# An antibody against a phage-like protein from Enterobacterales

A surface that mixes charged, polar and very small residues poses a problem of compensation: polar groups buried by a binder lose their water and need new partners, while exposed backbone leaves little to grip. The target, an Enterobacterales protein described as similar to a bacteriophage protein, presents such a site across helices, strands and loops.

Target sequence: MPEYHRARTLKMSVDAVSSLFALMPNLSNEAKQCAAANIVNPIVGFEAVPLPALEEKYYTAGEVGKMLEVSANKIGRVANEHNLKNKQHGKFFLDKSAHSDKQVEAFRYNENGIKALRHLIHGVEVA

Starting antibody Fv: VH: EVQLVESGGGLVKPGGSLKLSCAASGFTISDYYMSWVRQTPEKRLEWVAMIYEGDGSQYYPDSVKGRFTISRDNAKNTLYLQMSSLRSEDTAMYYCARSGYETGLQYWGQGTLVTVSA VL: DIQMTQSPASQSASLGESVTITCLASQTISNDVAWYQQKPGKSPQLLIYAAKNLADGVPSRFSGSGSGTKFSFKISSLQAEDFVSYYCQQDYSYSYTFGGGTKLEIK

Here is the predicted structure of the unmutated complex.
């Protein structure tokens, strides 16, 4: 019963948003997806339309090390020391199954993570 | 169990070429920072190549830049070191190593010997 | 490149004694030093990372300290298997560099 009600609500929300976009032919696909998510998701109570996932880019410790001119080991060390491995600063990409390798670096950094790391590694202004 | 097994070493004349292989098991090679480190007859340790996880950015010291190329074959889970324009000072035991994310070079192979001699 | 100057190049000591090995970096590198043990005919094995942290399975008689440019590695209560070679390494930059090594010999 709840699933039927959510499905109908979702269908009506999608139909409404589709009609709205027909009136707005100049919106980009990314803008349409953002608008649809912001309209539909609150109505149905879950993330039926994802935000454009490609808008938040994640970087490996190696990639961040390249940007900040330090080793990937240094990046991982600073991130752990300062508790940066959270959703404000990135996202976990975990290796699953028979892997009990807790030494595997699976965390990837977003722009906030990079800014924090830059400050902690190079942002001491006394120079 | 993490395991690294090097092969492809041997005797080669100056100016020659050689390709080293490192077969990895117990982990996916593209998920880690992989390095080649050599040990000279004088027992000095020298890093000679690194390939980063993800995008596969490659780094080399000036002593081998332009002569050595690190690469990987993700389907075979194997790391390579292509060496060209070899010199007598390239004579060394060559180790394949995997870095831990916060640690130094945590896993090493047993090495493969390269001898460059006329 | 960041040079790592390791001293002494060789050291003699007796069982049960303590020894200290030093590495000096050519620039400040915070705590980004690793220490390795190498037994004859074997590859190097990680003992210490980030200046002071023991790698898994490493006995507590091994310790490390230091920050900035000067780093120390200590073995307390020397065992027979400890009379081998030791290397420091900086991993502050992607251009890893090693100290020249220290061979520990039984007196």
């Amino acid at each position: 019963m709840p699933e039927y009600h959510r499905a109908r609500t979702l269908k009506m929300s999608v139909d409404a948003v589709s009609s709205l976009f027909a009136l707005m032919p100049n919106l980009s696909n990314e803008a349409k997806q953002c608008a649809a998510a912001n309209i539909v998701n609150p109505i149905v109570g879950f993330e039926a339309v994802p935000l454009p996932a490609l808008e938040e880019k994640y970087y490996t410790a190696g990639e961040v090390g390249k940007m900040l001119e330090v080793s990937a080991n240094k990046i991982g060390r600073v991130a752990n020391e300062h508790n940066l491995k959270n959703k404000q600063h990135g996202k976990f990409f975990l290796d699953k199954s028979a892997h009990s390798d807790k030494q595997v670096e699976a965390f990837r950094y977003n722009e906030n993570g990079i800014k924090a790391l830059r400050h902690l590694i190079h942002g001491v202004e006394v120079a | 169990e993490v395991q690294l097994v090097e092969s492809g070493g041997g005797l080669v004349k100056p100016g020659g070429s050689l390709k080293l292989s490192c077969a990895a098991s117990g982990f996916t090679i593209s998920d880690y920072y992989m390095s080649w480190v050599r040990q000279t007859p004088e027992k000095r340790l020298e890093w000679v190549a690194m390939i980063y996880e993800g995008d596969g950015s490659q780094y080399y010291p000036d002593s081998v830049k332009g002569r050595f190329t690190i690469s990987r074959d993700n389907a075979k889970n194997t790391l390579y070191l292509q060496m060209s324009s070899l010199r007598s000072e390239d004579t060394a035991m060559y180790y394949c190593a995997r870095s831990g994310y916060e640690t130094g070079l945590q896993y090493w192979g047993q090495g493969t010997l390269v001898t460059v001699s006329a | 490149d960041i040079q790592m100057t390791q001293s002494p190049a060789s050291q003699s000591a007796s069982l049960g004694e303590s020894v200290t090995i030093t590495c000096l970096a050519s620039q400040t590198i915070s705590n980004d030093v690793a220490w390795y043990q190498q037994k004859p005919g074997k590859s190097p094995q990680l003992l210490i990372y980030a200046a002071k942290n023991l790698a898994d399975g490493v006995p507590s008689r091994f310790s490390g300290s230091g920050s900035g440019t000067k780093f120390s590695f200590k073995i307390s209560s020397l065992q027979a298997e400890d009379f081998v070679s030791y290397y420091c390494q900086q991993d502050y930059s992607y251009s890893y560099t090693f100290g020249g090594g220290t061979k520990l010999e039984i007196k």

HC and LC denote the antibody's heavy and light chains, each numbered sequentially. All structures and changes in binding described here come from calculation, not experiment.

At the outset, LC Asp32 forms salt bridges with target Lys74 and Arg77, and LC Asp91 also pairs with that arginine. HC Glu102 reaches target Asn80 and Lys85. Elsewhere like charges meet, with HC Asp31 near target Asp95 and HC Asp55 near target Glu63.

## 1. HC Tyr52Leu

HC Tyr52Leu leaves predicted binding about the same, and the starting design stays. In CDR-H2, the tyrosine rests against target Gly62, whereas leucine meets both Gly62 and Lys66. A backbone hydrogen bond also appears between HC Gly26 and target His99. The aromatic ring seems dispensable here.

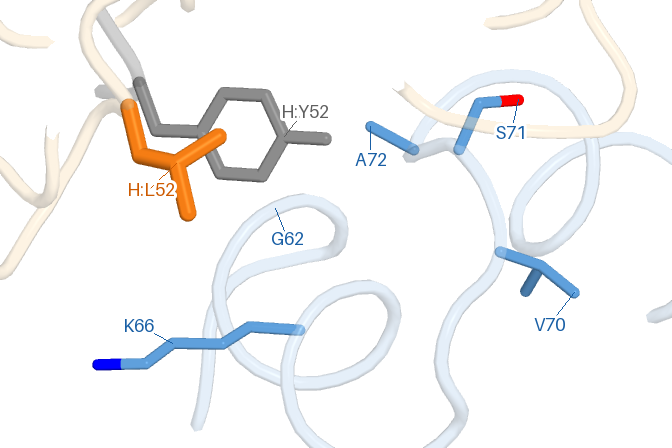
HC Tyr52Leu beside target Gly62 and Lys66, with the old side chain gray, the new one orange and target residues blue. Throughout, dashed lines are the polar contacts of just the one model drawn; the text goes by what most predictions agree on, which may be fewer bonds.

## 2. HC Tyr101Phe and LC Asp91Arg

With HC Tyr101Phe and LC Asp91Arg, computed binding goes down, and both are dropped. HC Tyr101 in CDR-H3 lies against target Val104, while LC Asp91 in CDR-L3 bonds to target Ser71, Asn73 and Arg77. The mutant cannot be placed reliably. Reversing the charge beside an arginine is a plausible cause, but the lost hydroxyl may also matter.

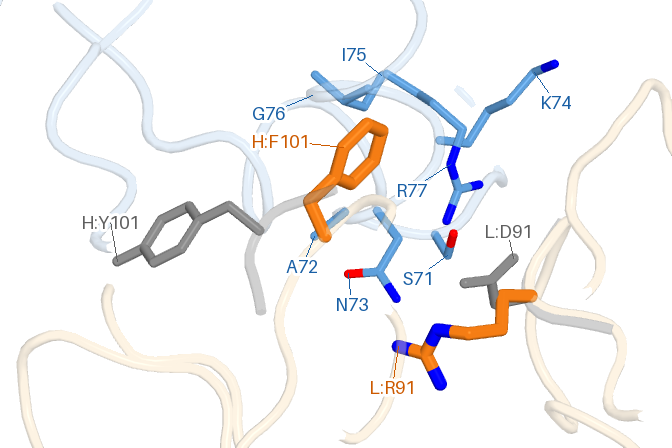
HC Tyr101Phe and LC Asp91Arg, overlaid on the earlier design's pose, with target Ser71, Asn73 and Arg77.

## 3. LC Ser93Thr and Tyr94Asn

LC Ser93Thr and Tyr94Asn bring a predicted gain, making this the best design so far. Both CDR-L3 positions only graze the region around target Ser71, before and after, with the asparagine also approaching target Ala72. HC Gly26 gains a backbone hydrogen bond to target His99, while HC Tyr59 loses its packing against target Lys66. These shifts do not clearly explain the gain.

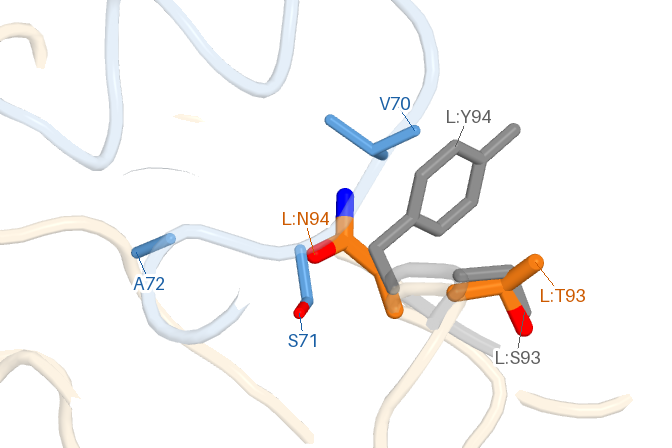
LC Ser93Thr and Tyr94Asn beside target Val70, Ser71 and Ala72.

## 4. HC Gln106Ala and LC Tyr92His

Predicted affinity holds steady with HC Gln106Ala and LC Tyr92His, and neither is kept. HC position 106, in CDR-H3, has no lasting target contact in either form. In CDR-L3, histidine preserves the backbone hydrogen bond to target Ser71 but gives up packing against Lys74. HC Tyr33 gains hydrogen bonds to target Asn73, while contacts with target His99 and Lys66 lapse, so gains and losses may cancel.

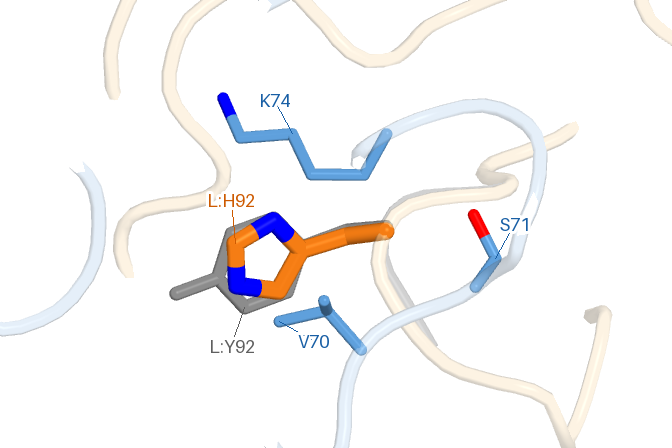
LC Tyr92His with target Val70, Ser71 and Lys74.

## 5. HC Gly26Ser

HC Gly26Ser makes little difference to computed binding and is not adopted. This CDR-H1 position keeps its backbone hydrogen bond to target His99 and adds one to Ser100. An extra bond may bring little when it merely replaces one to water.

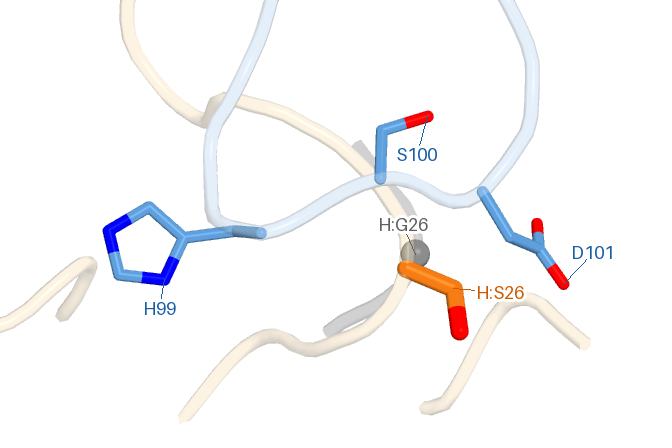
HC Gly26Ser near target His99, Ser100 and Asp101.

## 6. HC Gly54Phe and LC Ala50Val

Predicted binding is weaker with HC Gly54Phe and LC Ala50Val, so the pair is set aside. The CDR-H2 glycine only brushes target Thr60, and the CDR-L2 alanine sits against target Arg77. The mutant's contacts are uncertain. Both replacements add bulk, so either could crowd the interface, and losing glycine could also strain its loop.

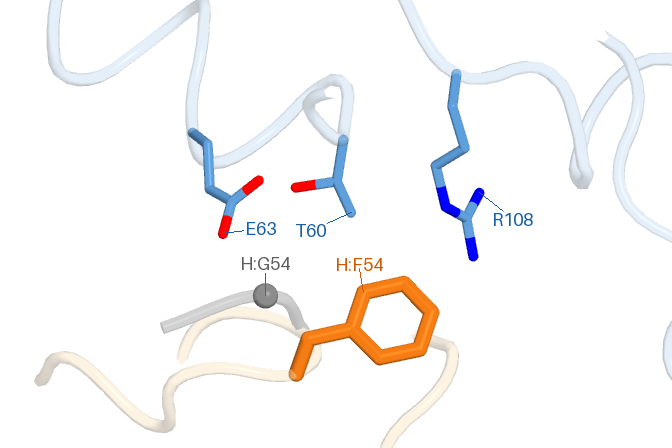
HC Gly54Phe, superimposed on the earlier design's pose, with target Thr60, Glu63 and Arg108.

## 7. HC Tyr52Thr and Asp55Thr

HC Tyr52Thr and Asp55Thr, both in CDR-H2, give a predicted loss and are discarded. In the best design so far, the tyrosine covers target Gly62 and Lys66, and the aspartate lies near target Glu63. No dependable arrangement emerges for the mutant. Removing a like charge should help in principle, but a short, branched threonine may pack poorly or distort the loop at either position.

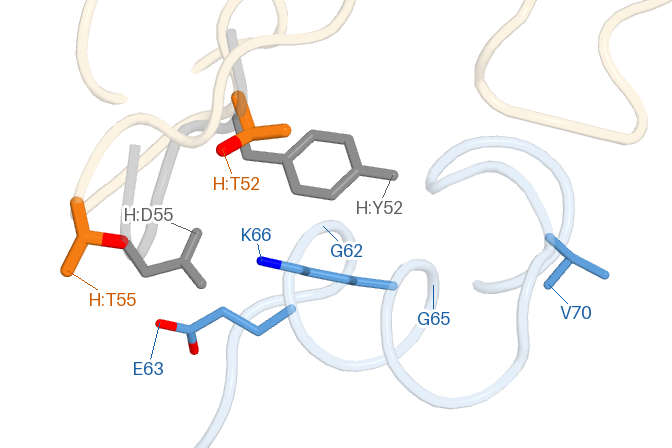
HC Tyr52Thr and Asp55Thr with target Gly62, Glu63 and Lys66.

## 8. HC Tyr32Lys and Gly100Arg

Predicted affinity decreases with HC Tyr32Lys and Gly100Arg, and neither carries forward. The CDR-H1 tyrosine has no persistent target contact, and the CDR-H3 glycine just reaches target Asn73. Such sparse contacts do not explain the loss, and the mutant's placement is unresolved. Two long, positive side chains might disturb the loops or repel the site's basic residues.

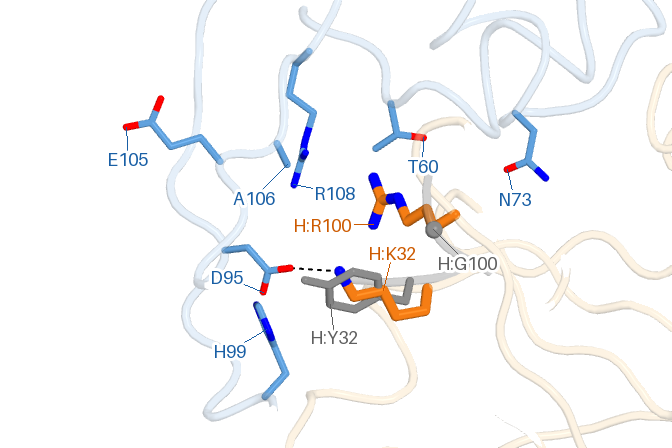
HC Tyr32Lys and Gly100Arg with target Asn73, Asp95 and Arg108.

## 9. HC Gly104Pro

Computed binding goes up with HC Gly104Pro, which joins the best design so far. Like glycine, the CDR-H3 proline makes only glancing contact with target Asn73 and Arg77. LC Tyr96 regains a hydrogen bond to target Asn73 seen at the start, while HC Tyr52 loses its packing against target Lys66. Because proline restricts the backbone, it may hold the loop in a shape suited to binding.

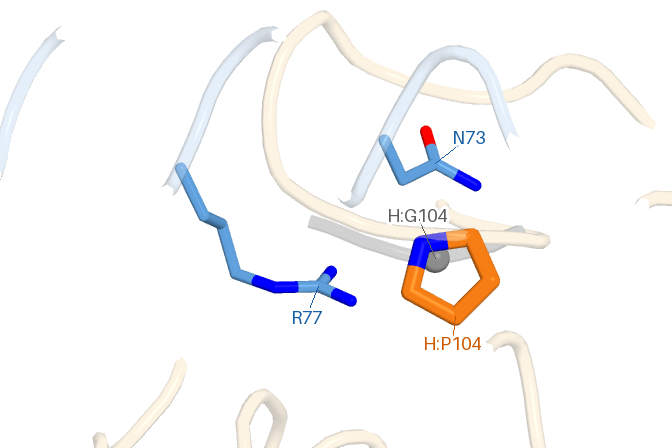
HC Gly104Pro beside target Asn73 and Arg77.

## 10. LC Asp91Tyr

LC Asp91Tyr causes a large predicted loss and is rejected. The aspartate forms a salt bridge with target Arg77, a hydrogen bond with Asn73 and a backbone hydrogen bond with Ser71. The mutant yields no trustworthy complex. Tyrosine, like arginine in mutant 2, removes the carboxylate and adds bulk, which suggests that this position needs a compact acid.

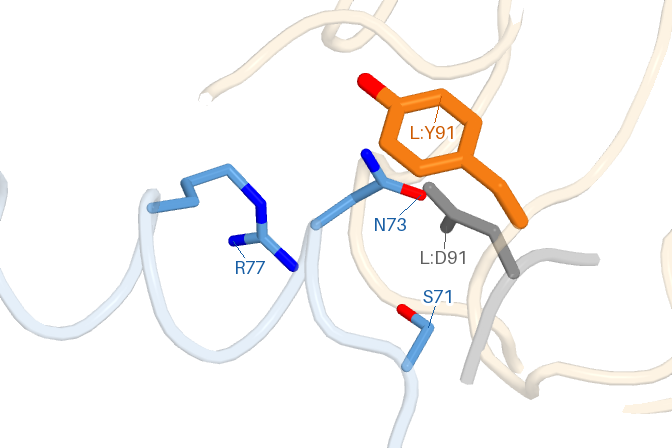
LC Asp91Tyr with target Ser71, Asn73 and Arg77.

## 11. HC Glu102Leu and Pro104Val

With HC Glu102Leu and Pro104Val, predicted binding is far weaker, and CDR-H3 stays as it was. The glutamate packs against target Arg77 and Asn80 and hydrogen-bonds to both, using its backbone for the arginine. The proline has only marginal contacts, and the mutant's cannot be assigned. Leucine lacks a polar side chain and valine lacks proline's restraint, so either or both could be responsible.

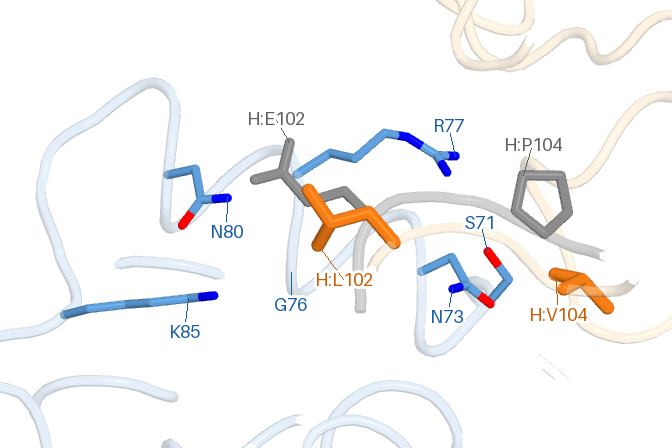
HC Glu102Leu and Pro104Val with target Asn73, Arg77, Asn80 and Lys85.

## 12. HC Tyr33His and Tyr52Leu

Predicted affinity increases with HC Tyr33His and Tyr52Leu, and both are kept. The CDR-H1 histidine retains the packing against target Ala72. Leucine rests on target Gly62, which HC Tyr52 by now no longer contacts steadily. HC Glu53 gains a salt bridge to target Arg108, and HC Asp31 takes over from HC Tyr101 against target Val104. Leucine alone is neutral in mutant 1, so the gain may reflect histidine, the pairing or the changed background.

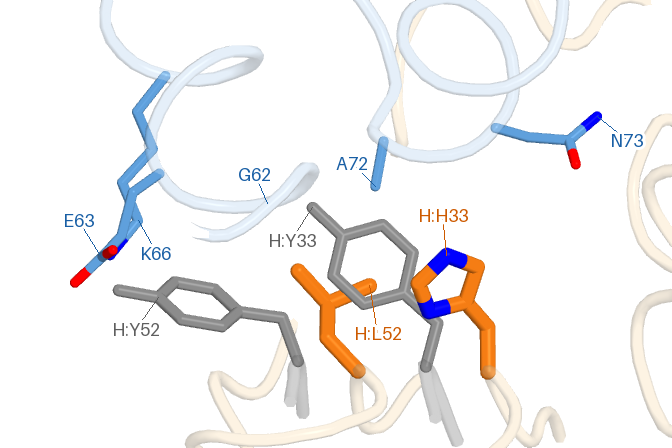
HC Tyr33His and Tyr52Leu with target Gly62, Lys66 and Ala72.

## 13. HC Tyr59Trp and Tyr101Asn

HC Tyr59Trp and Tyr101Asn make predicted binding stronger, and this mutant becomes the best design so far. In CDR-H2, tyrosine's faint contact with target Lys66 gives way to a tryptophan with no stable target partner. In CDR-H3, tyrosine skims target Asn80, and asparagine skims both Asn73 and Asn80. The contacts leave the gain unexplained, and neither replacement can be credited alone.

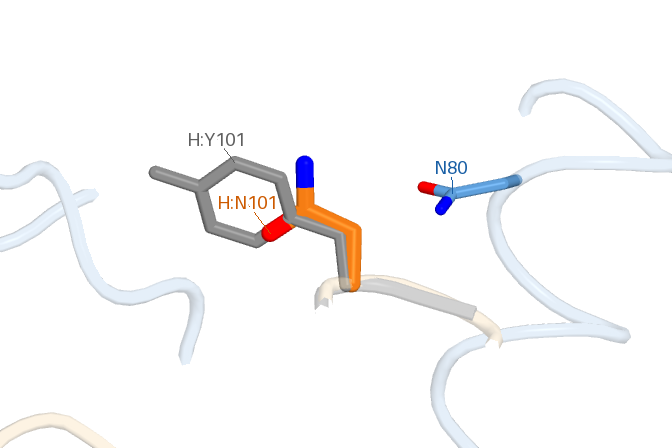
HC Tyr101Asn near target Asn80.

## 14. HC Asp31Ser

Computed binding is essentially unchanged by HC Asp31Ser, so the aspartate stays. Serine removes a CDR-H1 negative charge near target Asp95 but also loosens the packing against target Val104. The two effects may offset each other.

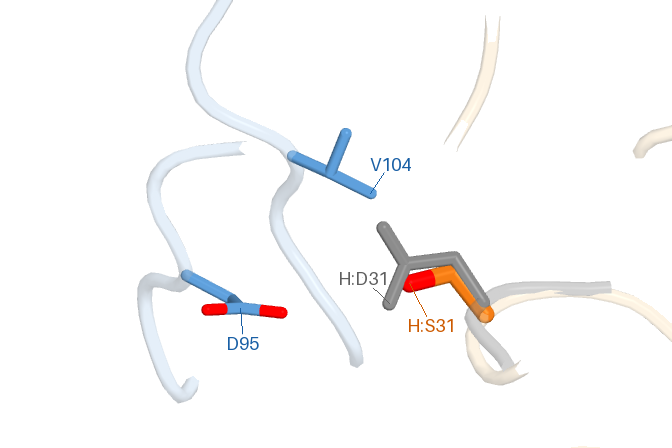
HC Asp31Ser with target Asp95 and Val104.

## The resulting design

Mutant 13 is the best overall, with far stronger predicted binding than the start and a confidently modelled interface. It carries HC Tyr33His, Tyr52Leu, Tyr59Trp, Tyr101Asn and Gly104Pro, together with LC Ser93Thr and Tyr94Asn.

Final sequence: VH: EVQLVESGGGLVKPGGSLKLSCAASGFTISDYHMSWVRQTPEKRLEWVAMILEGDGSQWYPDSVKGRFTISRDNAKNTLYLQMSSLRSEDTAMYYCARSGNETPLQYWGQGTLVTVSA VL: DIQMTQSPASQSASLGESVTITCLASQTISNDVAWYQQKPGKSPQLLIYAAKNLADGVPSRFSGSGSGTKFSFKISSLQAEDFVSYYCQQDYTNSYTFGGGTKLEIK

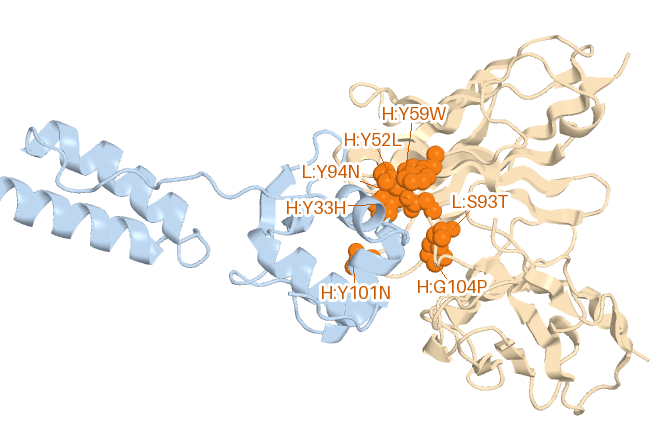
The final complex, with the target pale blue, the antibody pale orange and side chains that differ from the start as orange spheres.

## What this target wants from a binder

The predictions favor acidic side chains facing the target helix that bears Asn73, Lys74, Arg77 and Asn80. The evidence is clearest for LC Asp91. HC Glu102 is tested only in a pair, and the case for LC Asp32 rests on its modelled salt bridges.

Around this core, LC Tyr92 and Asn94 hydrogen-bond to the backbone of target Ser71 and Ala72, respectively. Medium-sized HC His33 and Leu52 cover target Ala72 and Gly62, and HC Glu53 pairs with target Arg108. Proline is favored at HC 104, probably for loop shape.

The predictions argue against replacing the central acids. Less certainly, since the replacements come in pairs, they disfavor added bulk at HC 54 and LC 50, positive charges at HC 32 and 100, and threonines at HC 52 and 55.